Shaping a nanobody against an archaeal phosphotyrosine protein phosphatase

An arginine on one loop of this archaeal phosphotyrosine protein phosphatase does double duty: it hydrogen bonds to the backbone of the starting nanobody's CDR3 and lies against a tyrosine from that same CDR. Every structure here, and every gain, loss or tie, is a computational estimate rather than a measurement.

Target sequence: MNLLFICNYGQNRSRTGAEVFAGQGYQTRYAGIYNSNRPVTGELLAWTDKIFVFEQEQVNYIQTHWPDPEKRIFNLDISSRYCYGNPALGRLIREKAGAWL

Starting nanobody: QVQLVESGGGLVQAGGSLRLSCAASGFTVSDNIMHWYRQAPGKEREWVAAISNNGNKTHYADSVKGRFTISRDNAKNTVYLQMNSLKPEDTAVYYCNVILPQPDYSVTPYWGQGTQVTVSA

Computed backbone of the complex, before any changes:
Amino acid sequence: MNLLFICNYGQNRSRTGAEVFAGQGYQTRYAGIYNSNRPVTGELLAWTDKIFVFEQEQVNYIQTHWPDPEKRIFNLDISSRYCYGNPALGRLIREKAGAWL
Amino acid sequence: QVQLVESGGGLVQAGGSLRLSCAASGFTVSDNIMHWYRQAPGKEREWVAAISNNGNKTHYADSVKGRFTISRDNAKNTVYLQMNSLKPEDTAVYYCNVILPQPDYSVTPYWGQGTQVTVSA
Repeated sequence: MNLLFICNYGQNRSRTGAEVFAGQGYQTRYAGIYNSNRPVTGELLAWTDKIFVFEQEQVNYIQTHWPDPEKRIFNLDISSRYCYGNPALGRLIREKAGAWL
Repeated sequence: QVQLVESGGGLVQAGGSLRLSCAASGFTVSDNIMHWYRQAPGKEREWVAAISNNGNKTHYADSVKGRFTISRDNAKNTVYLQMNSLKPEDTAVYYCNVILPQPDYSVTPYWGQGTQVTVSA
């Protein structure tokens, strides 16, 4: 199952999501809607079975640029207040995304 | 080539101390979050500690808080785990871990071979 995690800058929440599920029978990738080195692309979305985002802005961005009603976007509603590497972020992502797996 | 090599394990009496080292190559320790995990016989691998890429933020499992300290030496590209007040329940193989981003948008976990820690009563 191919999982894609998308946040604004592709540096914290989305990277953490890809890391949390990596190597557990999932193929994981991450991107940022404002990351020129790791952008969301049509090819990346086509690869993906389940799209996880962290707030409504990312839902809106994806739906505006790639309107595809067959691909469900799962908004985990996790703020950017956690620093990268905080284990609380990883546990929260595992709990909320794991509910849809 | 990415490589992690743990060392410093051994046999120690309860209440004693050990310092584990994880020598890294093929990537820069200070650019990544580094982890220690452990696995006791017949148990699943459990997370022990993490150090952030800026070195000032450390996190610990509740079972080791106050006894274990993760640190790093960027000049040697090495991560350490100082283990004090060791208990028999700390007996495990200890693994160093990093998860690195790849150009194809994926991530790849890398593990060392592990170092055995045995704490006798």

Numbering is sequential along each chain, with no antibody scheme. Each round mutates the incumbent, the best binder so far.

1. Q: What is the predicted net effect of I99N on binding? A: A net loss. In CDR3, I99 rests against the target's E19. Asparagine swaps a hydrocarbon side chain for a small amide, and the variant cannot be placed reliably on the target. Nonpolar contact probably suits this spot better, even beside a glutamate.

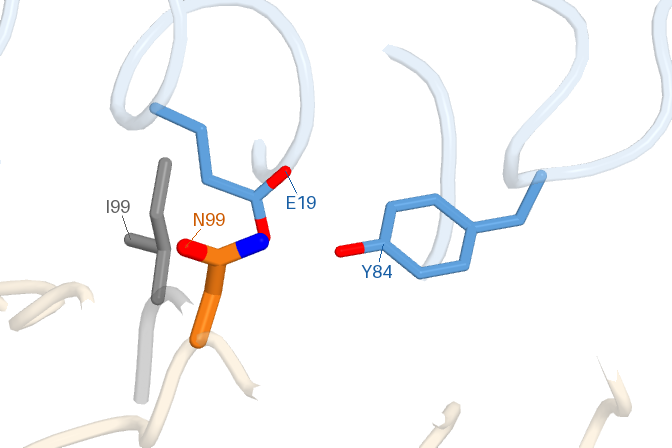
I99N beside target E19 and Y84, with the old side chain gray, the new one orange and target residues blue. Only one of the repeated predictions is pictured each time, with dashes for its possible hydrogen bonds; the text goes by what most predictions agree on, which may be fewer bonds.

2. Q: Would I33P be expected to raise or lower binding? A: Lower it, and sharply. I33, in CDR1, lies against the target's Y84 and G85. Proline has less reach and restricts the backbone, either of which might explain why no dependable complex emerges.

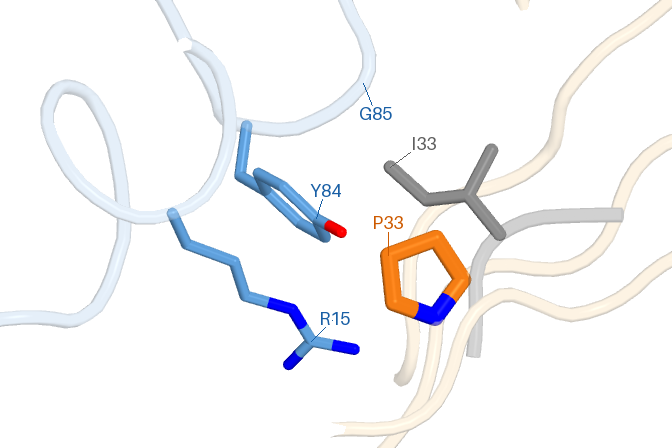
I33P with target R15, Y84 and G85.

3. Q: Is I33M/Y105V/S106L predicted to be neutral for binding? A: No, highly detrimental. Besides altering position 33, it changes two CDR3 residues: Y105, which spreads across the target's R29, A31, R38, P39 and L44, and S106, which has a backbone hydrogen bond to target R38. The variant's pose is uncertain. Losing the aromatic ring is a plausible cause, but the mutations cannot be separated.

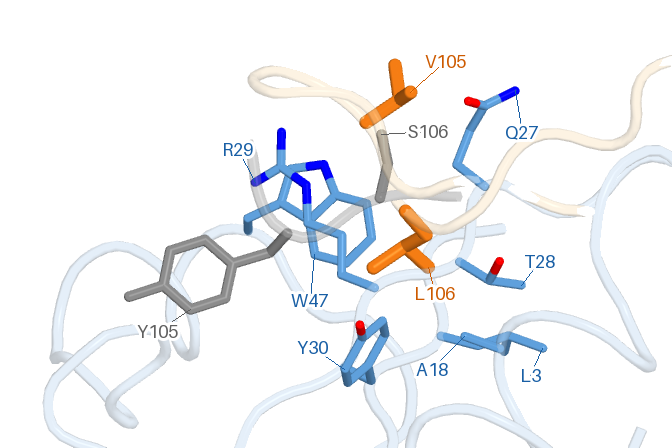
Y105V/S106L laid onto the earlier design's pose, near target A18, T28, R29 and Y30.

4. Q: Is N32Y/I33V/K57S likely to make the binder stickier? A: No, likely less sticky. In the incumbent, N32 of CDR1 hydrogen bonds to target R15, I33 meets target Y84 and G85, and K57 of CDR2 touches target C83. The first grows bulkier and the other two shrink. With no trustworthy pose, the cause stays open.

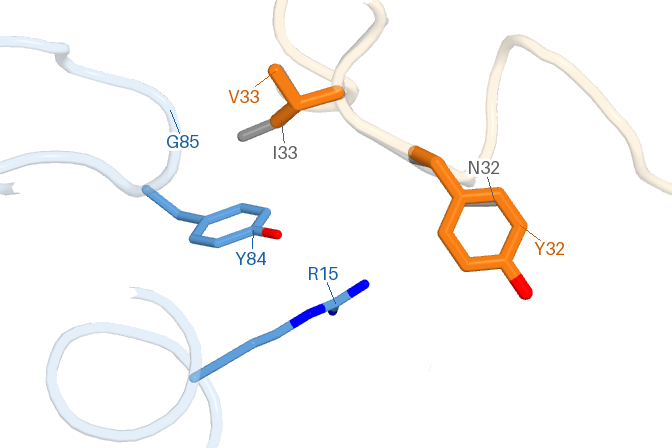
N32Y/I33V with target R15, Y84 and G85.

5. Q: Does Y105I strengthen, weaken or preserve predicted binding? A: Weakens it greatly. Beyond its broad packing, Y105 makes backbone hydrogen bonds with the target's Y30 and R38, and its side chain bonds to the backbone of target P39. Isoleucine offers neither ring nor hydroxyl, and the modelled complex becomes unreliable. Hydrophobicity alone seems insufficient here.

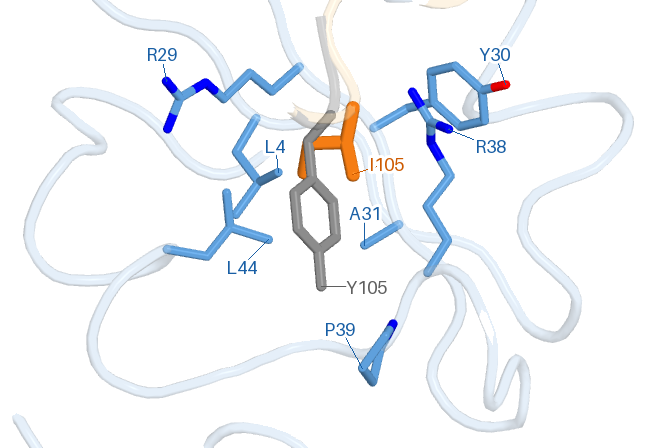
Y105I laid onto the earlier design's pose, among target R29, Y30, A31, R38, P39 and L44.

6. Q: Is the binder predicted to bind better with K57S? A: No, about the same. Lysine leans on the target's C83, whereas the shorter serine only grazes it. That contact appears dispensable, which points suspicion in round 4 toward the CDR1 mutations. The incumbent keeps K57.

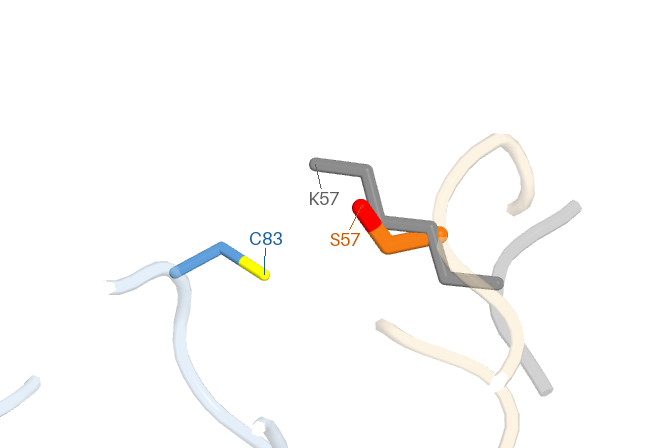
K57S next to target C83.

7. Q: What net effect on binding is expected from N53P? A: A net gain. N53, in CDR2, has no lasting contact with the target, while proline settles against target Y84. Proline rings often pair well with aromatic ones, and this one may also stiffen the CDR. N53P joins the incumbent.

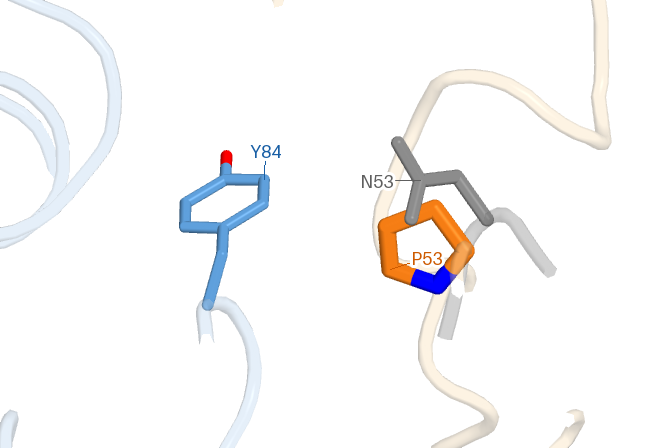
N53P next to target Y84.

8. Q: Would I33L be expected to raise or lower binding? A: Raise it, by a wide margin. Leucine touches the same target residues, Y84 and G85, and the binder's H59 now reaches G85 too. Leucine branches farther from the backbone than isoleucine, which may let the surfaces nest more closely. The mutation is carried forward.

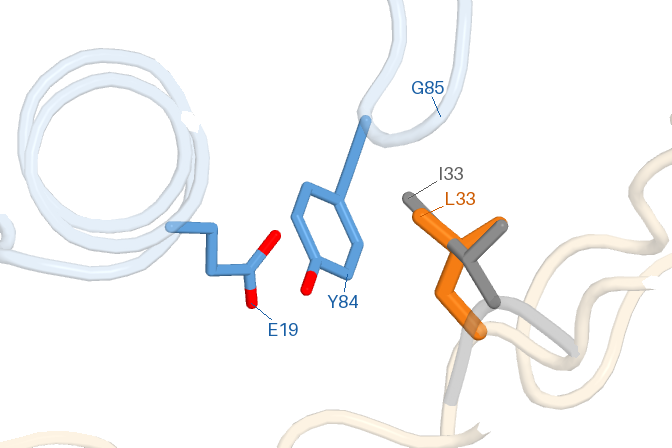
I33L with target E19, Y84 and G85.

9. Q: Is H59S/D104P/S106L neutral for computed binding? A: No, severely detrimental. H59, in CDR2, covers the target's G85, N86 and P87, while D104 and S106 in CDR3 form backbone hydrogen bonds with target R29 and R38, respectively. Serine removes a ring, proline constrains the backbone and leucine adds bulk. Any could contribute, and the variant finds no convincing placement.

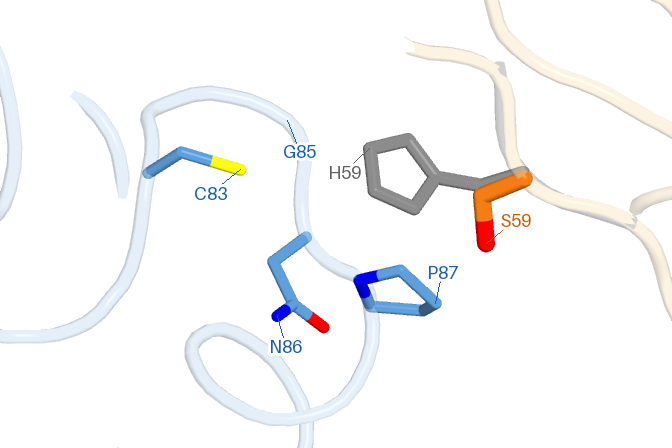
H59S laid onto the earlier design's pose, near target C83, G85, N86 and P87.

10. Q: Is S52F/I99V/Y105G likely to make the binder stickier? A: No, likely far less sticky. S52, in CDR2, only brushes target Y84 and becomes much larger. I99 shrinks beside target E19, and position 105 loses its side chain entirely. The pose is unresolved. Given round 5, Y105G is a natural suspect, though it is not tested alone.

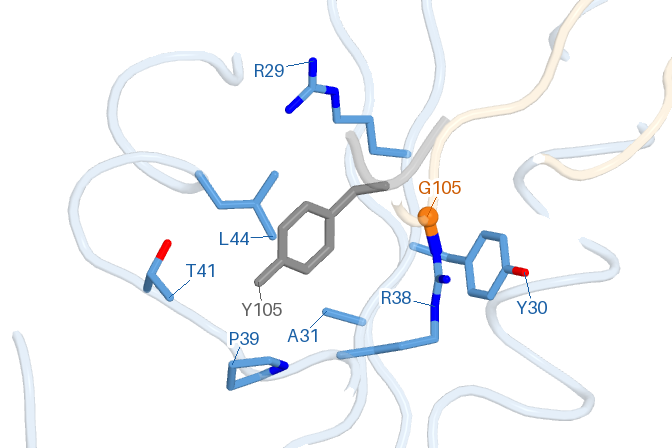
Y105G with target R29, Y30, A31, R38, P39 and L44.

11. Q: By the best estimate, does H59K strengthen, weaken or preserve binding? A: Weakens it substantially. Histidine spans the target's G85, N86 and P87, but lysine keeps only P87. A flexible, charged chain seems a poor substitute for a flat ring along this loop.

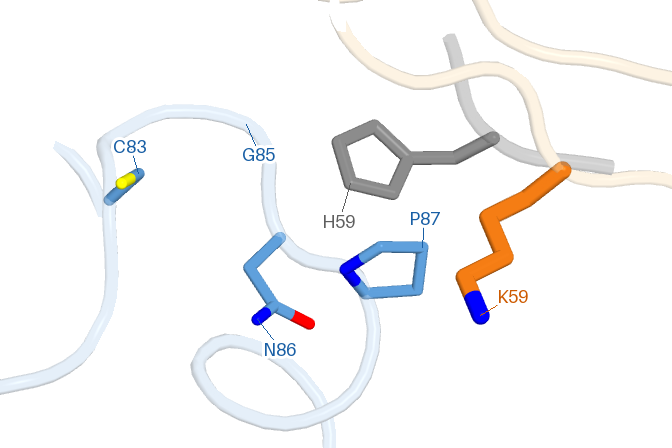
H59K with target C83, G85, N86 and P87.

12. Q: Does P101I improve modelled binding? A: No, it makes it much worse. P101 sits against the target's R15 and Y30, and with isoleucine the binder's position becomes doubtful. Both side chains are nonpolar, so proline's compact shape or its hold on the CDR3 backbone may be what matters.

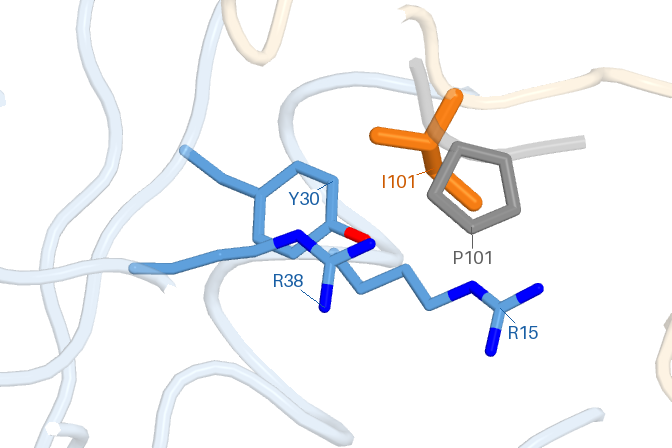
P101I with target R15, Y30 and R38.

13. Q: What is the computed net effect of I99F/L100V/P109R on binding? A: A net gain. F99 keeps the contact with target E19 and adds a backbone hydrogen bond to target R15. Positions 100 and 109, also in CDR3, stay out of regular contact before and after. The new bond could explain the gain, but so could a change in loop shape, so credit belongs to the set. All three enter the incumbent.

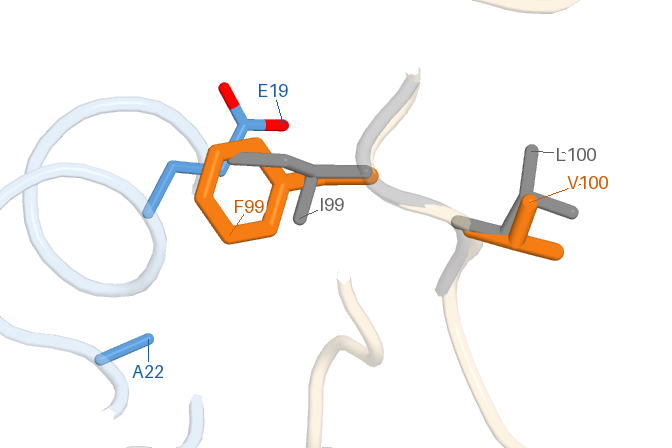
I99F/L100V with target E19 and A22.

14. Q: Would L33Y be expected to raise or lower binding? A: Lower it, steeply. Tyrosine still meets the target's Y84 and G85, and even hydrogen bonds to the Y84 backbone. Yet the binder's P53 loses Y84, H59 loses target N86, and P101 loses target Y30. The larger ring may nudge the binder out of position, costing more than the new bond repays.

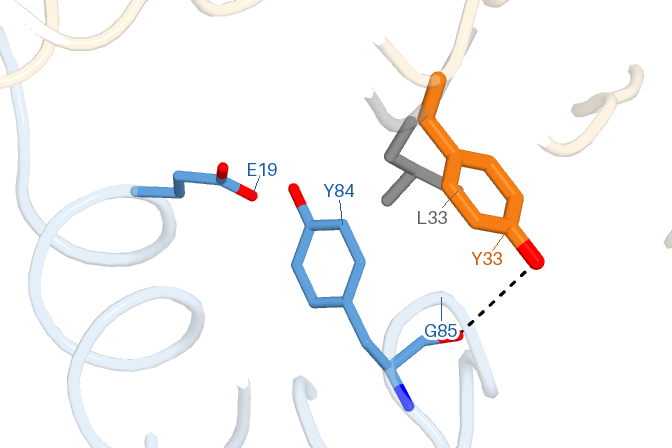
L33Y with target E19, Y84 and G85.

15. Q: Is L33I/D104T/Y105L a neutral change in predicted binding? A: No, very detrimental. I33 retains the target's Y84 and G85, and T104 keeps the backbone bond to target R29. L105 preserves its backbone bonds but gives up target A31 and P39. Elsewhere, the binder's H59 loses target G85, P101 loses target Y30, and S106 loses its bond to target R38. Undoing round 8 and removing the tyrosine probably both hurt.

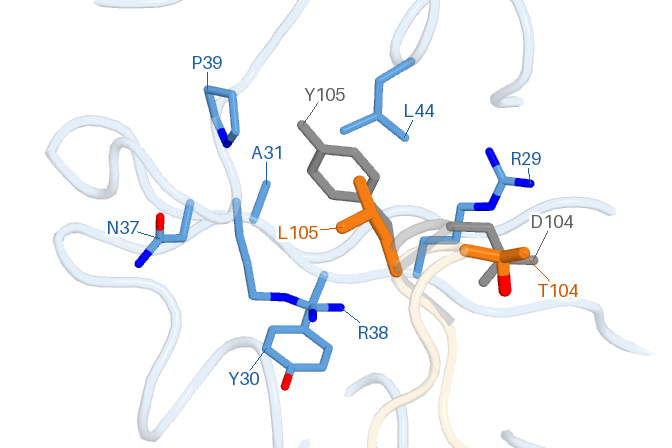
D104T/Y105L with target R29, Y30, A31, R38, P39 and L44.

16. Q: Is H59V likely to make the binder stickier? A: No, likely much less sticky. Valine holds on to the target's P87 but lets go of G85 and N86, just as lysine does. Since a charged and a nonpolar replacement lose the same contacts, histidine's shape looks like the important feature.

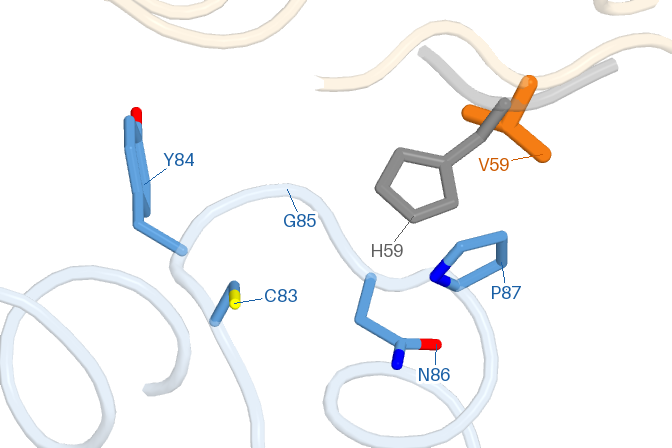
H59V with target C83, Y84, G85, N86 and P87.

The best design overall comes from round 13 and carries I33L/N53P/I99F/L100V/P109R. It is predicted to bind far better than the starting nanobody, with a confidently modelled interface.

Final nanobody: QVQLVESGGGLVQAGGSLRLSCAASGFTVSDNLMHWYRQAPGKEREWVAAISPNGNKTHYADSVKGRFTISRDNAKNTVYLQMNSLKPEDTAVYYCNVFVPQPDYSVTRYWGQGTQVTVSA

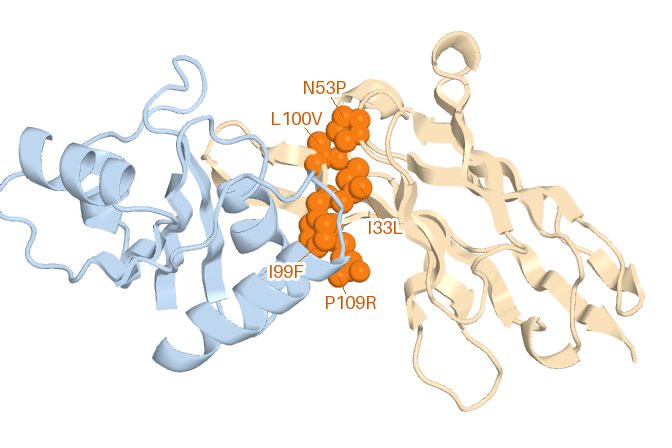
The final complex, with the target pale blue, the binder pale orange and side chains that differ from the start as orange spheres.

So what does this target want? Along its Y84 to P87 loop, the predictions favor a close fit: leucine at binder position 33, proline at 53 and histidine at 59. The framework's W47 also touches target P87, though it goes untested. Position 57 tolerates either lysine or serine.

In CDR3, they favor tyrosine at 105, with its ring across the patch formed by target R29, A31, R38, P39 and L44, and proline at 101, against target R15 and Y30. Beside target E19, position 99 appears to prefer a sizeable nonpolar residue, with phenylalanine supported only alongside V100 and R109. The best design also retains the N32 hydrogen bond to target R15 and the backbone bonds from Q102, D104, Y105 and S106 to target R29, Y30 and R38.

The predictions disfavor aliphatic replacements for the binder's Y105, isoleucine at 101, asparagine at 99, lysine or valine at 59, and proline or tyrosine at 33. An added hydrogen bond is unlikely to pay if it disturbs the packing around it.